# A helical minibinder against a Bacteroidota lipoyl-binding domain-containing protein

The surface covered by the starting binder had two parts: a patch of short strands and loops, carrying both acidic and nonpolar side chains, and a stretch near the target's N-terminus. The target was a lipoyl-binding domain-containing protein from Bacteroidota, and the binder was an 81-residue design with three helices. Every structure and binding verdict here came from computation, and none from experiment.

Target sequence: MKYDILVTEQGEYKTTFSRKYLIRKNYAPLNIKNVISAIPGTIIKLNIALKDEVAEGDVLLELDAMKMHNKILAPMSGIIKSIHVTEGVRVPKNFLMVEFE

Starting binder: SNPYIEVRRRVRAIKEDLEILVEELKKQGVSKEKIIEILVKITNYKLEKLIKEMGIKDEDVLRTAENSFRLAFDRLVELLN

The predicted pose of the binder on its target:
Amino acid sequence: MKYDILVTEQGEYKTTFSRKYLIRKNYAPLNIKNVISAIPGTIIKLNIALKDEVAEGDVLLELDAMKMHNKILAPMSGIIKSIHVTEGVRVPKNFLMVEFE
Amino acid sequence: SNPYIEVRRRVRAIKEDLEILVEELKKQGVSKEKIIEILVKITNYKLEKLIKEMGIKDEDVLRTAENSFRLAFDRLVELLN
């Protein structure tokens, strides 16, 4: 088993975790605690529960919009505060779907 | 049976077990550096085992598993500060 360097908020550690997740922290978008629908669509899958701790880039939910499955990714690492959607619900554009603590 | 949610549930249970281990090692006077070394080894083993047990093949689910363990590791190390 090969070690990779884990780069976290706690520092660097040797690990066998995926290198892609261990090396990178690119940026944090403004106003990222609110996950808003960019286009209207139907919630196909909800991959989170209340109080889950998720990492930036994790798949939160999947939206069927314009005949495509859109994976909505976590814009930040954090804890899920609120979920305003359920599977099968249709959302308009600019709908608040998920909030981070 | 949502694999993203199930992964997080399993990692949370592992983290809770490891919190107990960390507190015990602290009581025994084990150094922070040694505790971290132990946590790295256990976390790597548990990640591999979880992937095999759940039969994780989806790249996004795999990434979620790795990330969940990384977050758990960070919270465990915070107990040492």

Each step mutated the running best and was compared with it. Target residues are always labelled "target", and all others belong to the binder.

## Helices 2 and 3 and the target's N-terminal stretch

Step 1, T43I, ranked about level with the starting design, which stayed the running best. T43 in helix 2 had only grazed target F17, and isoleucine found no lasting partner. The pose shifted, taking I36 and F73 off target Y13 and R70 off target T8, apparently at little cost.

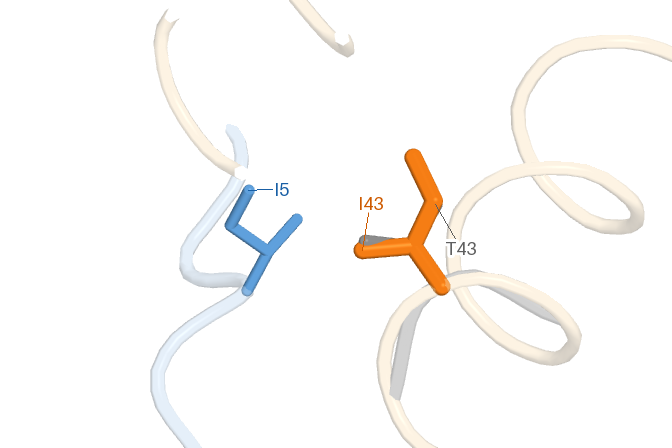
T43I near target I5, with the old binder overlaid on the new pose; close-ups show old side chains in gray, new ones in orange and target residues in blue. Each close-up shows one of several predicted models, with close polar atoms joined by dashes; the text follows the consensus of the predictions, so the two can differ.

Step 2, D60I+E66A in helix 3, lowered the predicted affinity. D60 had rested against target V59 and formed a salt bridge with target K71, whereas isoleucine could only lean on that lysine. Alanine gave up E66's contact with target S18, and the binder moved. The lost charge pair was a plausible cause, though neither mutation was tried alone.

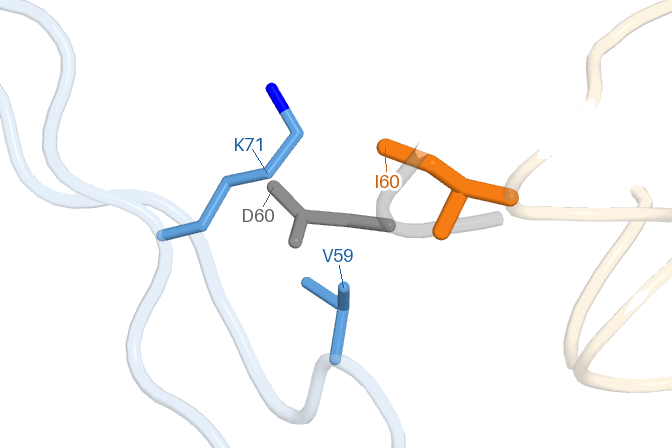
D60I with target V59 and K71.

With T43V+N44L, step 3 ranked far lower. N44 had hydrogen-bonded to target T15 and T16, which a leucine side chain cannot do, and neither new residue held a contact. The accompanying shift shed the same contacts elsewhere as in step 1, so suspicion fell on N44L, without proof.

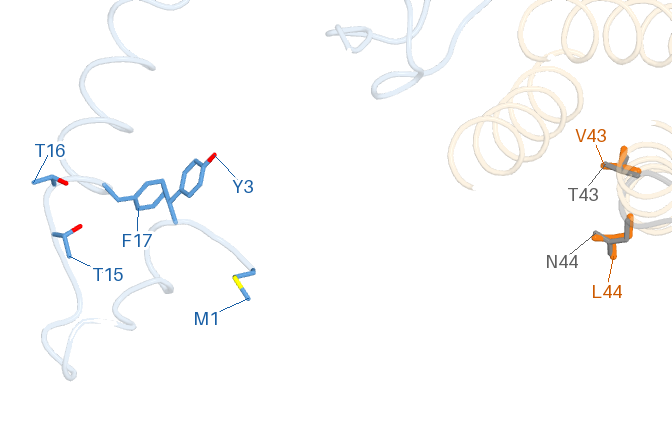
T43V+N44L with target M1, Y3, T15, T16 and F17.

E66L+R70N in step 4 ranked lower. Position 66 traded target S18 for target L6, while the short asparagine lost R70's packing against target L6 and T8 and merely brushed target I5. The altered pose also broke the salt bridge from R12 to target D52, which may have outweighed the new nonpolar contact.

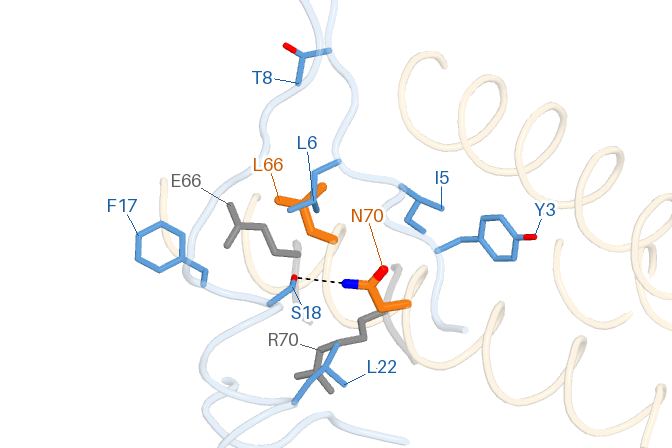
E66L+R70N with target Y3, I5, L6, T8, F17, S18 and L22.

Predicted affinity was lower for step 5, R12Y+I36E+E66I. Tyrosine could not replace R12's charge pairing with target D52, glutamate lost I36's packing on target Y13, and I66 only skimmed target I5 in a shifted pose. Any of these could have contributed.

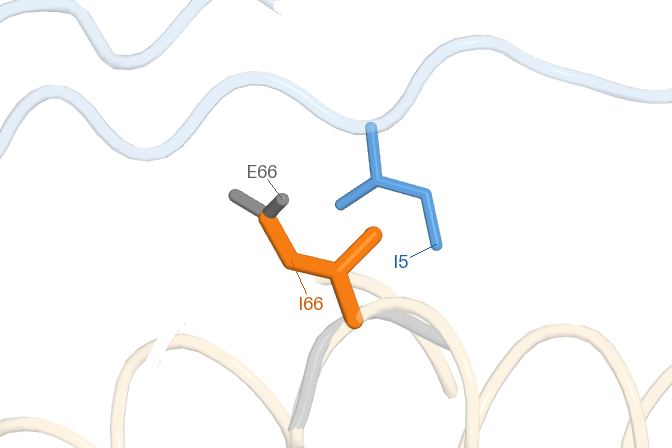
E66I near target I5, with the old binder overlaid on the new pose.

Step 6, D17A+V40E, ranked higher and became the running best. Position 17 in helix 1 had no stable contact before or after, and position 40 in helix 2 lost its faint touch on target K14. The pose shifted and again released target Y13 and T8. Alanine favors helices more than aspartate does, and glutamate suits an exposed surface, but the contacts did not explain the gain.

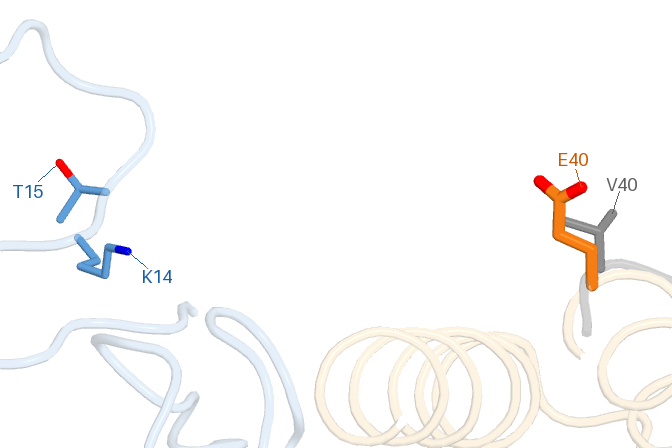
V40E with target K14 and T15.

## The strand and loop patch

T64R+L71Q, step 7, ranked far lower, and the model could no longer place the binder reliably. L71 in helix 3 had lain across target E53, V54 and A55, while T64 had hardly reached target D58. A polar glutamine probably suited the valine and alanine poorly, although the bulky arginine might also have interfered.

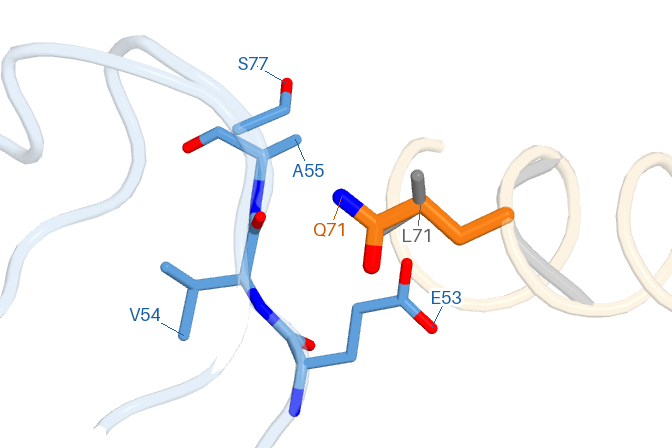
L71Q with target E53, V54, A55 and S77, the variant overlaid on the earlier pose.

In step 8, R8L alone sent the predicted affinity far lower and left the pose uncertain. From helix 1, R8 had hydrogen-bonded to the backbone of target N47, packed against target D52 and V54, and formed a salt bridge with that aspartate. Leucine offers nonpolar surface but no charge or side-chain hydrogen bonds, so the site appeared to need arginine's polar tip.

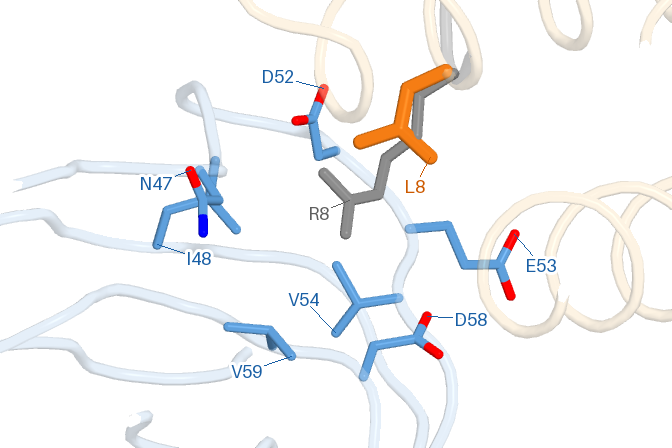
R8L with target N47, I48, D52, E53, V54, D58 and V59, the variant overlaid on the earlier pose.

Step 9 tried I5K, which ranked far lower. Lysine still lay against target N47 and I48, as isoleucine had, and R8 even gained a salt bridge to target D58. The contacts alone did not account for the drop, but putting a flexible, charged side chain against target I48 was a likely penalty.

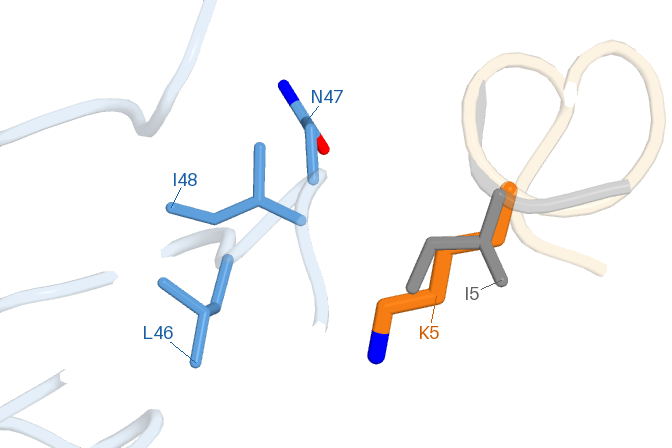
I5K with target L46, N47 and I48.

Y4F raised the predicted affinity in step 10 and was carried forward. Tyrosine had touched target N47 and V59. Phenylalanine kept only the former, while neighboring I5 picked up target A49. Removing the hydroxyl may have let the start of helix 1 settle more comfortably.

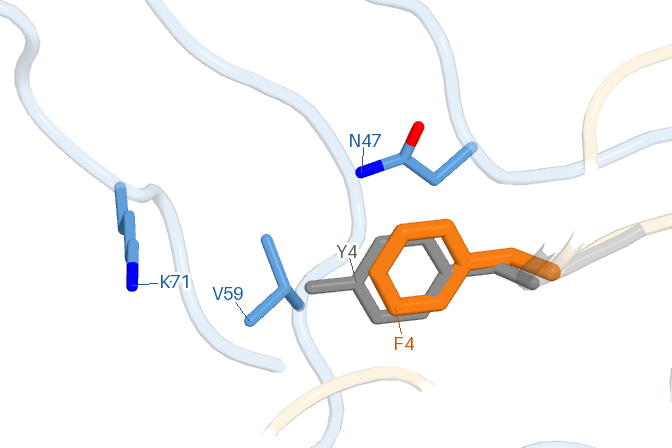
Y4F with target N47, V59 and K71.

## Helix 1 and its partners on helix 3

Step 11, R12L+N67K, ranked far below the running best. Leucine forfeited the salt bridge to target D52. Lysine stayed against target A55 but exchanged N67's hydrogen bond to target D58 for one to the backbone of target E56, and L71 slipped off target V54. R8 again reached target D58, evidently without making up for the losses.

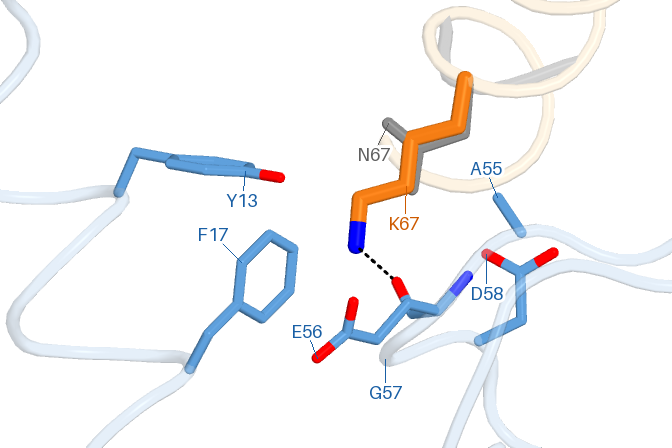
N67K with target Y13, F17, A55, E56, G57 and D58, the old binder overlaid on the new pose.

For F4G+R8Y+D60L in step 12, predicted affinity was far lower and no dependable pose emerged. The mutations removed the ring against target N47 and the charges paired with target D52 and K71. Given step 8, losing R8 may have been enough.

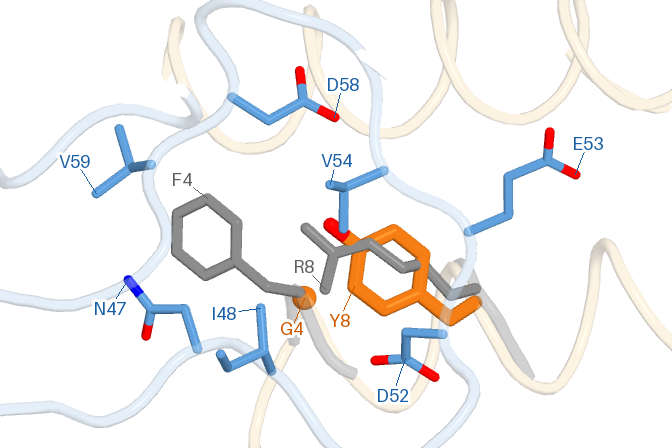
F4G+R8Y with target N47, I48, D52, E53, V54, D58 and V59, the variant overlaid on the earlier pose.

N2D+F4M+R12V ranked far lower in step 13, also without a trustworthy placement. N2, in the loop before helix 1, had hydrogen-bonded to target N47 and the backbone of target L46, and aspartate lacks its amide donor. The ring at position 4 and R12's salt bridge went too, so the causes could not be separated.

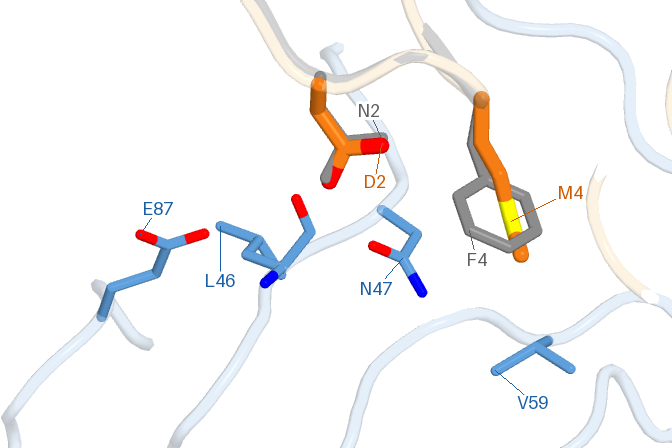
N2D+F4M with target L46, N47, V59 and E87, the variant overlaid on the earlier pose.

Step 14 combined I5K+T64Y and ranked far lower, with the pose unresolved. I5 had been packing against target N47, I48 and A49, and T64 had sat at the margin of target D58. Lysine had already fared badly alone, so little could be concluded about the tyrosine.

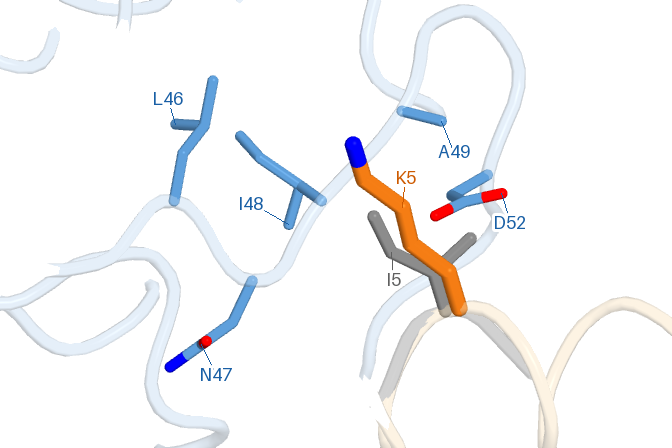
I5K with target L46, N47, I48, A49 and D52, the variant overlaid on the earlier pose.

Predicted affinity fell steeply with N2V+F4S+R75N in step 15, and the binder's position was again in doubt. The amide and ring that had met target N47 were gone, and asparagine could not reproduce the salt bridge from R75 to target E53. Both ends of the patch were probably weakened.

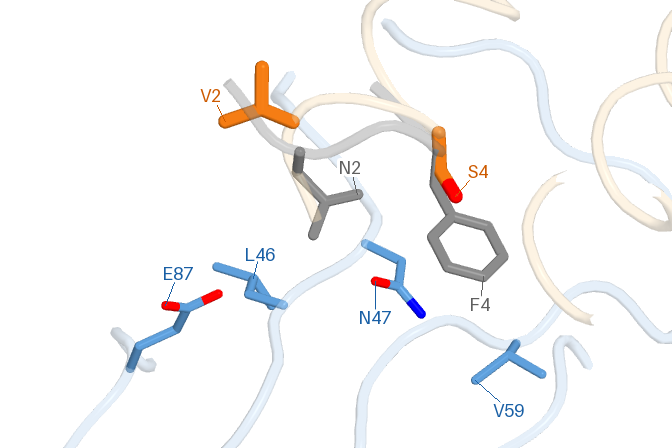
N2V+F4S with target L46, N47, V59 and E87.

## The outer surface and the rim of the patch

Step 16, E37R+L47R+N81Q, ranked higher and took over as the running best. None of these positions, in helix 2 and at the C-terminus, held a steady target contact before or after, and I5 lost target A49. Added positive charge might have complemented the acidic patch from a distance, but no direct contact explained the improvement.

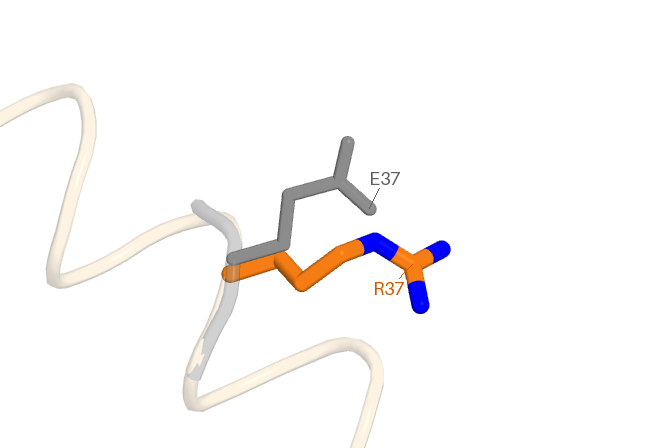
E37R, with no target residue near enough to be drawn.

N2R+F4Y+R70I, step 17, gave a far lower predicted affinity. Arginine lost N2's hydrogen bonds to target L46 and N47, and tyrosine stayed against target N47 while undoing step 10. Position 70 went from grazing target A55 to packing on target F17 as the pose shifted. That nonpolar contact seemed a poor trade for the changes at the N-terminus.

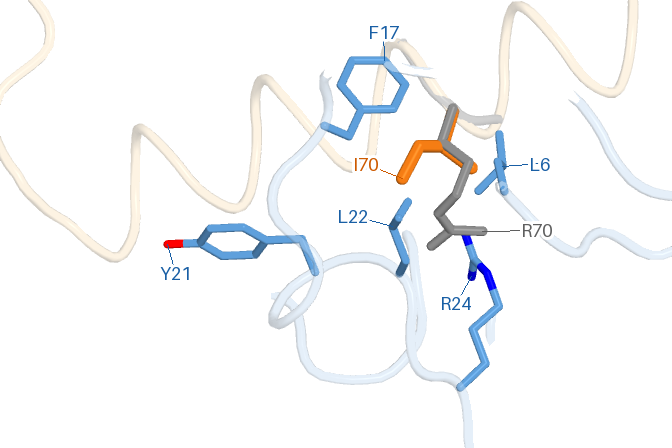
R70I with target L6, F17, Y21, L22 and R24, the old binder overlaid on the new pose.

In step 18, D60E+T64L+N67V ranked far lower and yielded no convincing pose. Glutamate kept the charge that had paired with target K71 but lengthened the side chain. L64 and V67 put nonpolar groups beside target D58, where N67 had made a hydrogen bond, and may have left that carboxylate poorly satisfied.

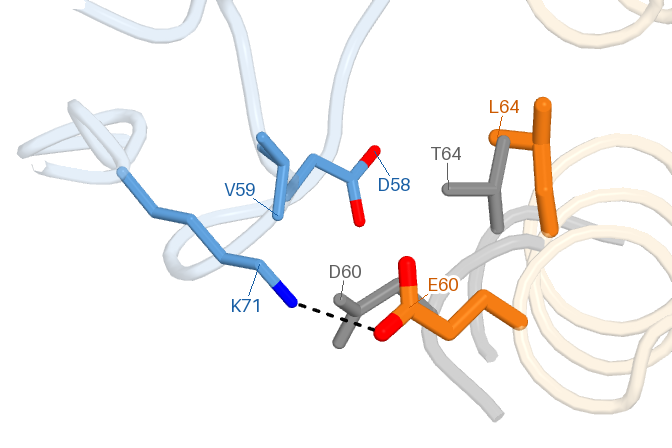
D60E+T64L with target D58, V59 and K71.

Step 19, F4H+R12L+N67D, also ranked far lower, with an unreliable pose. Histidine made the ring beside target N47 more polar, and leucine removed R12's bridge to target D52. Aspartate placed a negative charge where N67 had bonded to target D58, which would be expected to repel it.

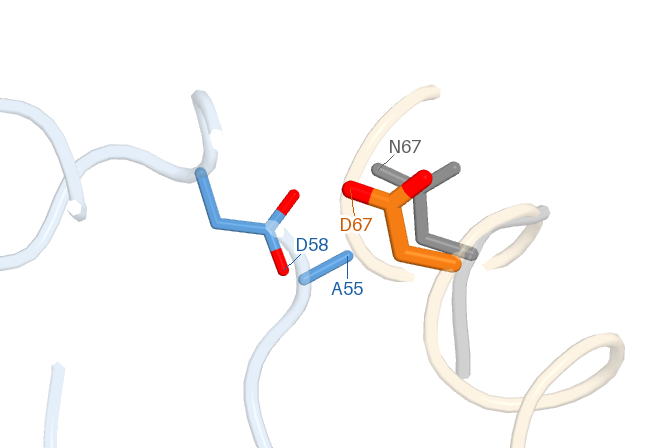
N67D with target A55 and D58, the variant overlaid on the earlier pose.

## The interface this target favors

The overall best came from step 16 and carried Y4F+D17A+E37R+V40E+L47R+N81Q. It ranked far higher than the start, and its interface was predicted with confidence.

Final binder: SNPFIEVRRRVRAIKEALEILVEELKKQGVSKEKIIRILEKITNYKREKLIKEMGIKDEDVLRTAENSFRLAFDRLVELLQ

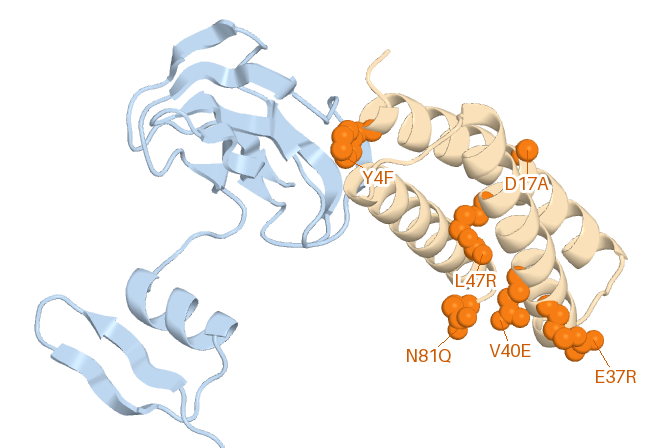
The final complex, with the target in pale blue, the binder in pale orange and side chains that differ from the start as orange spheres.

The predictions favored a binder gripping the strand and loop patch with helices 1 and 3, while steady contacts with the target's N-terminal stretch were absent from the final design. Single mutations gave the clearest guidance: arginine at position 8 for target D52 and the N47 backbone, nonpolar isoleucine at 5 against target I48, and phenylalanine over tyrosine at 4 beside target N47.

Support for the rest came only from combined mutations. It pointed to asparagines at 2 and 67 for hydrogen bonds with target L46, N47 and D58, and to leucine at 71 over target V54 and A55. It also favored arginines at 12 and 75 for target D52 and E53, and aspartate at 60 for target K71.

The predictions argued against charging position 5, replacing these polar partners with nonpolar residues, or putting an acid beside target D58. Apart from Y4F, the mutations carried forward all lay outside the final contact patch.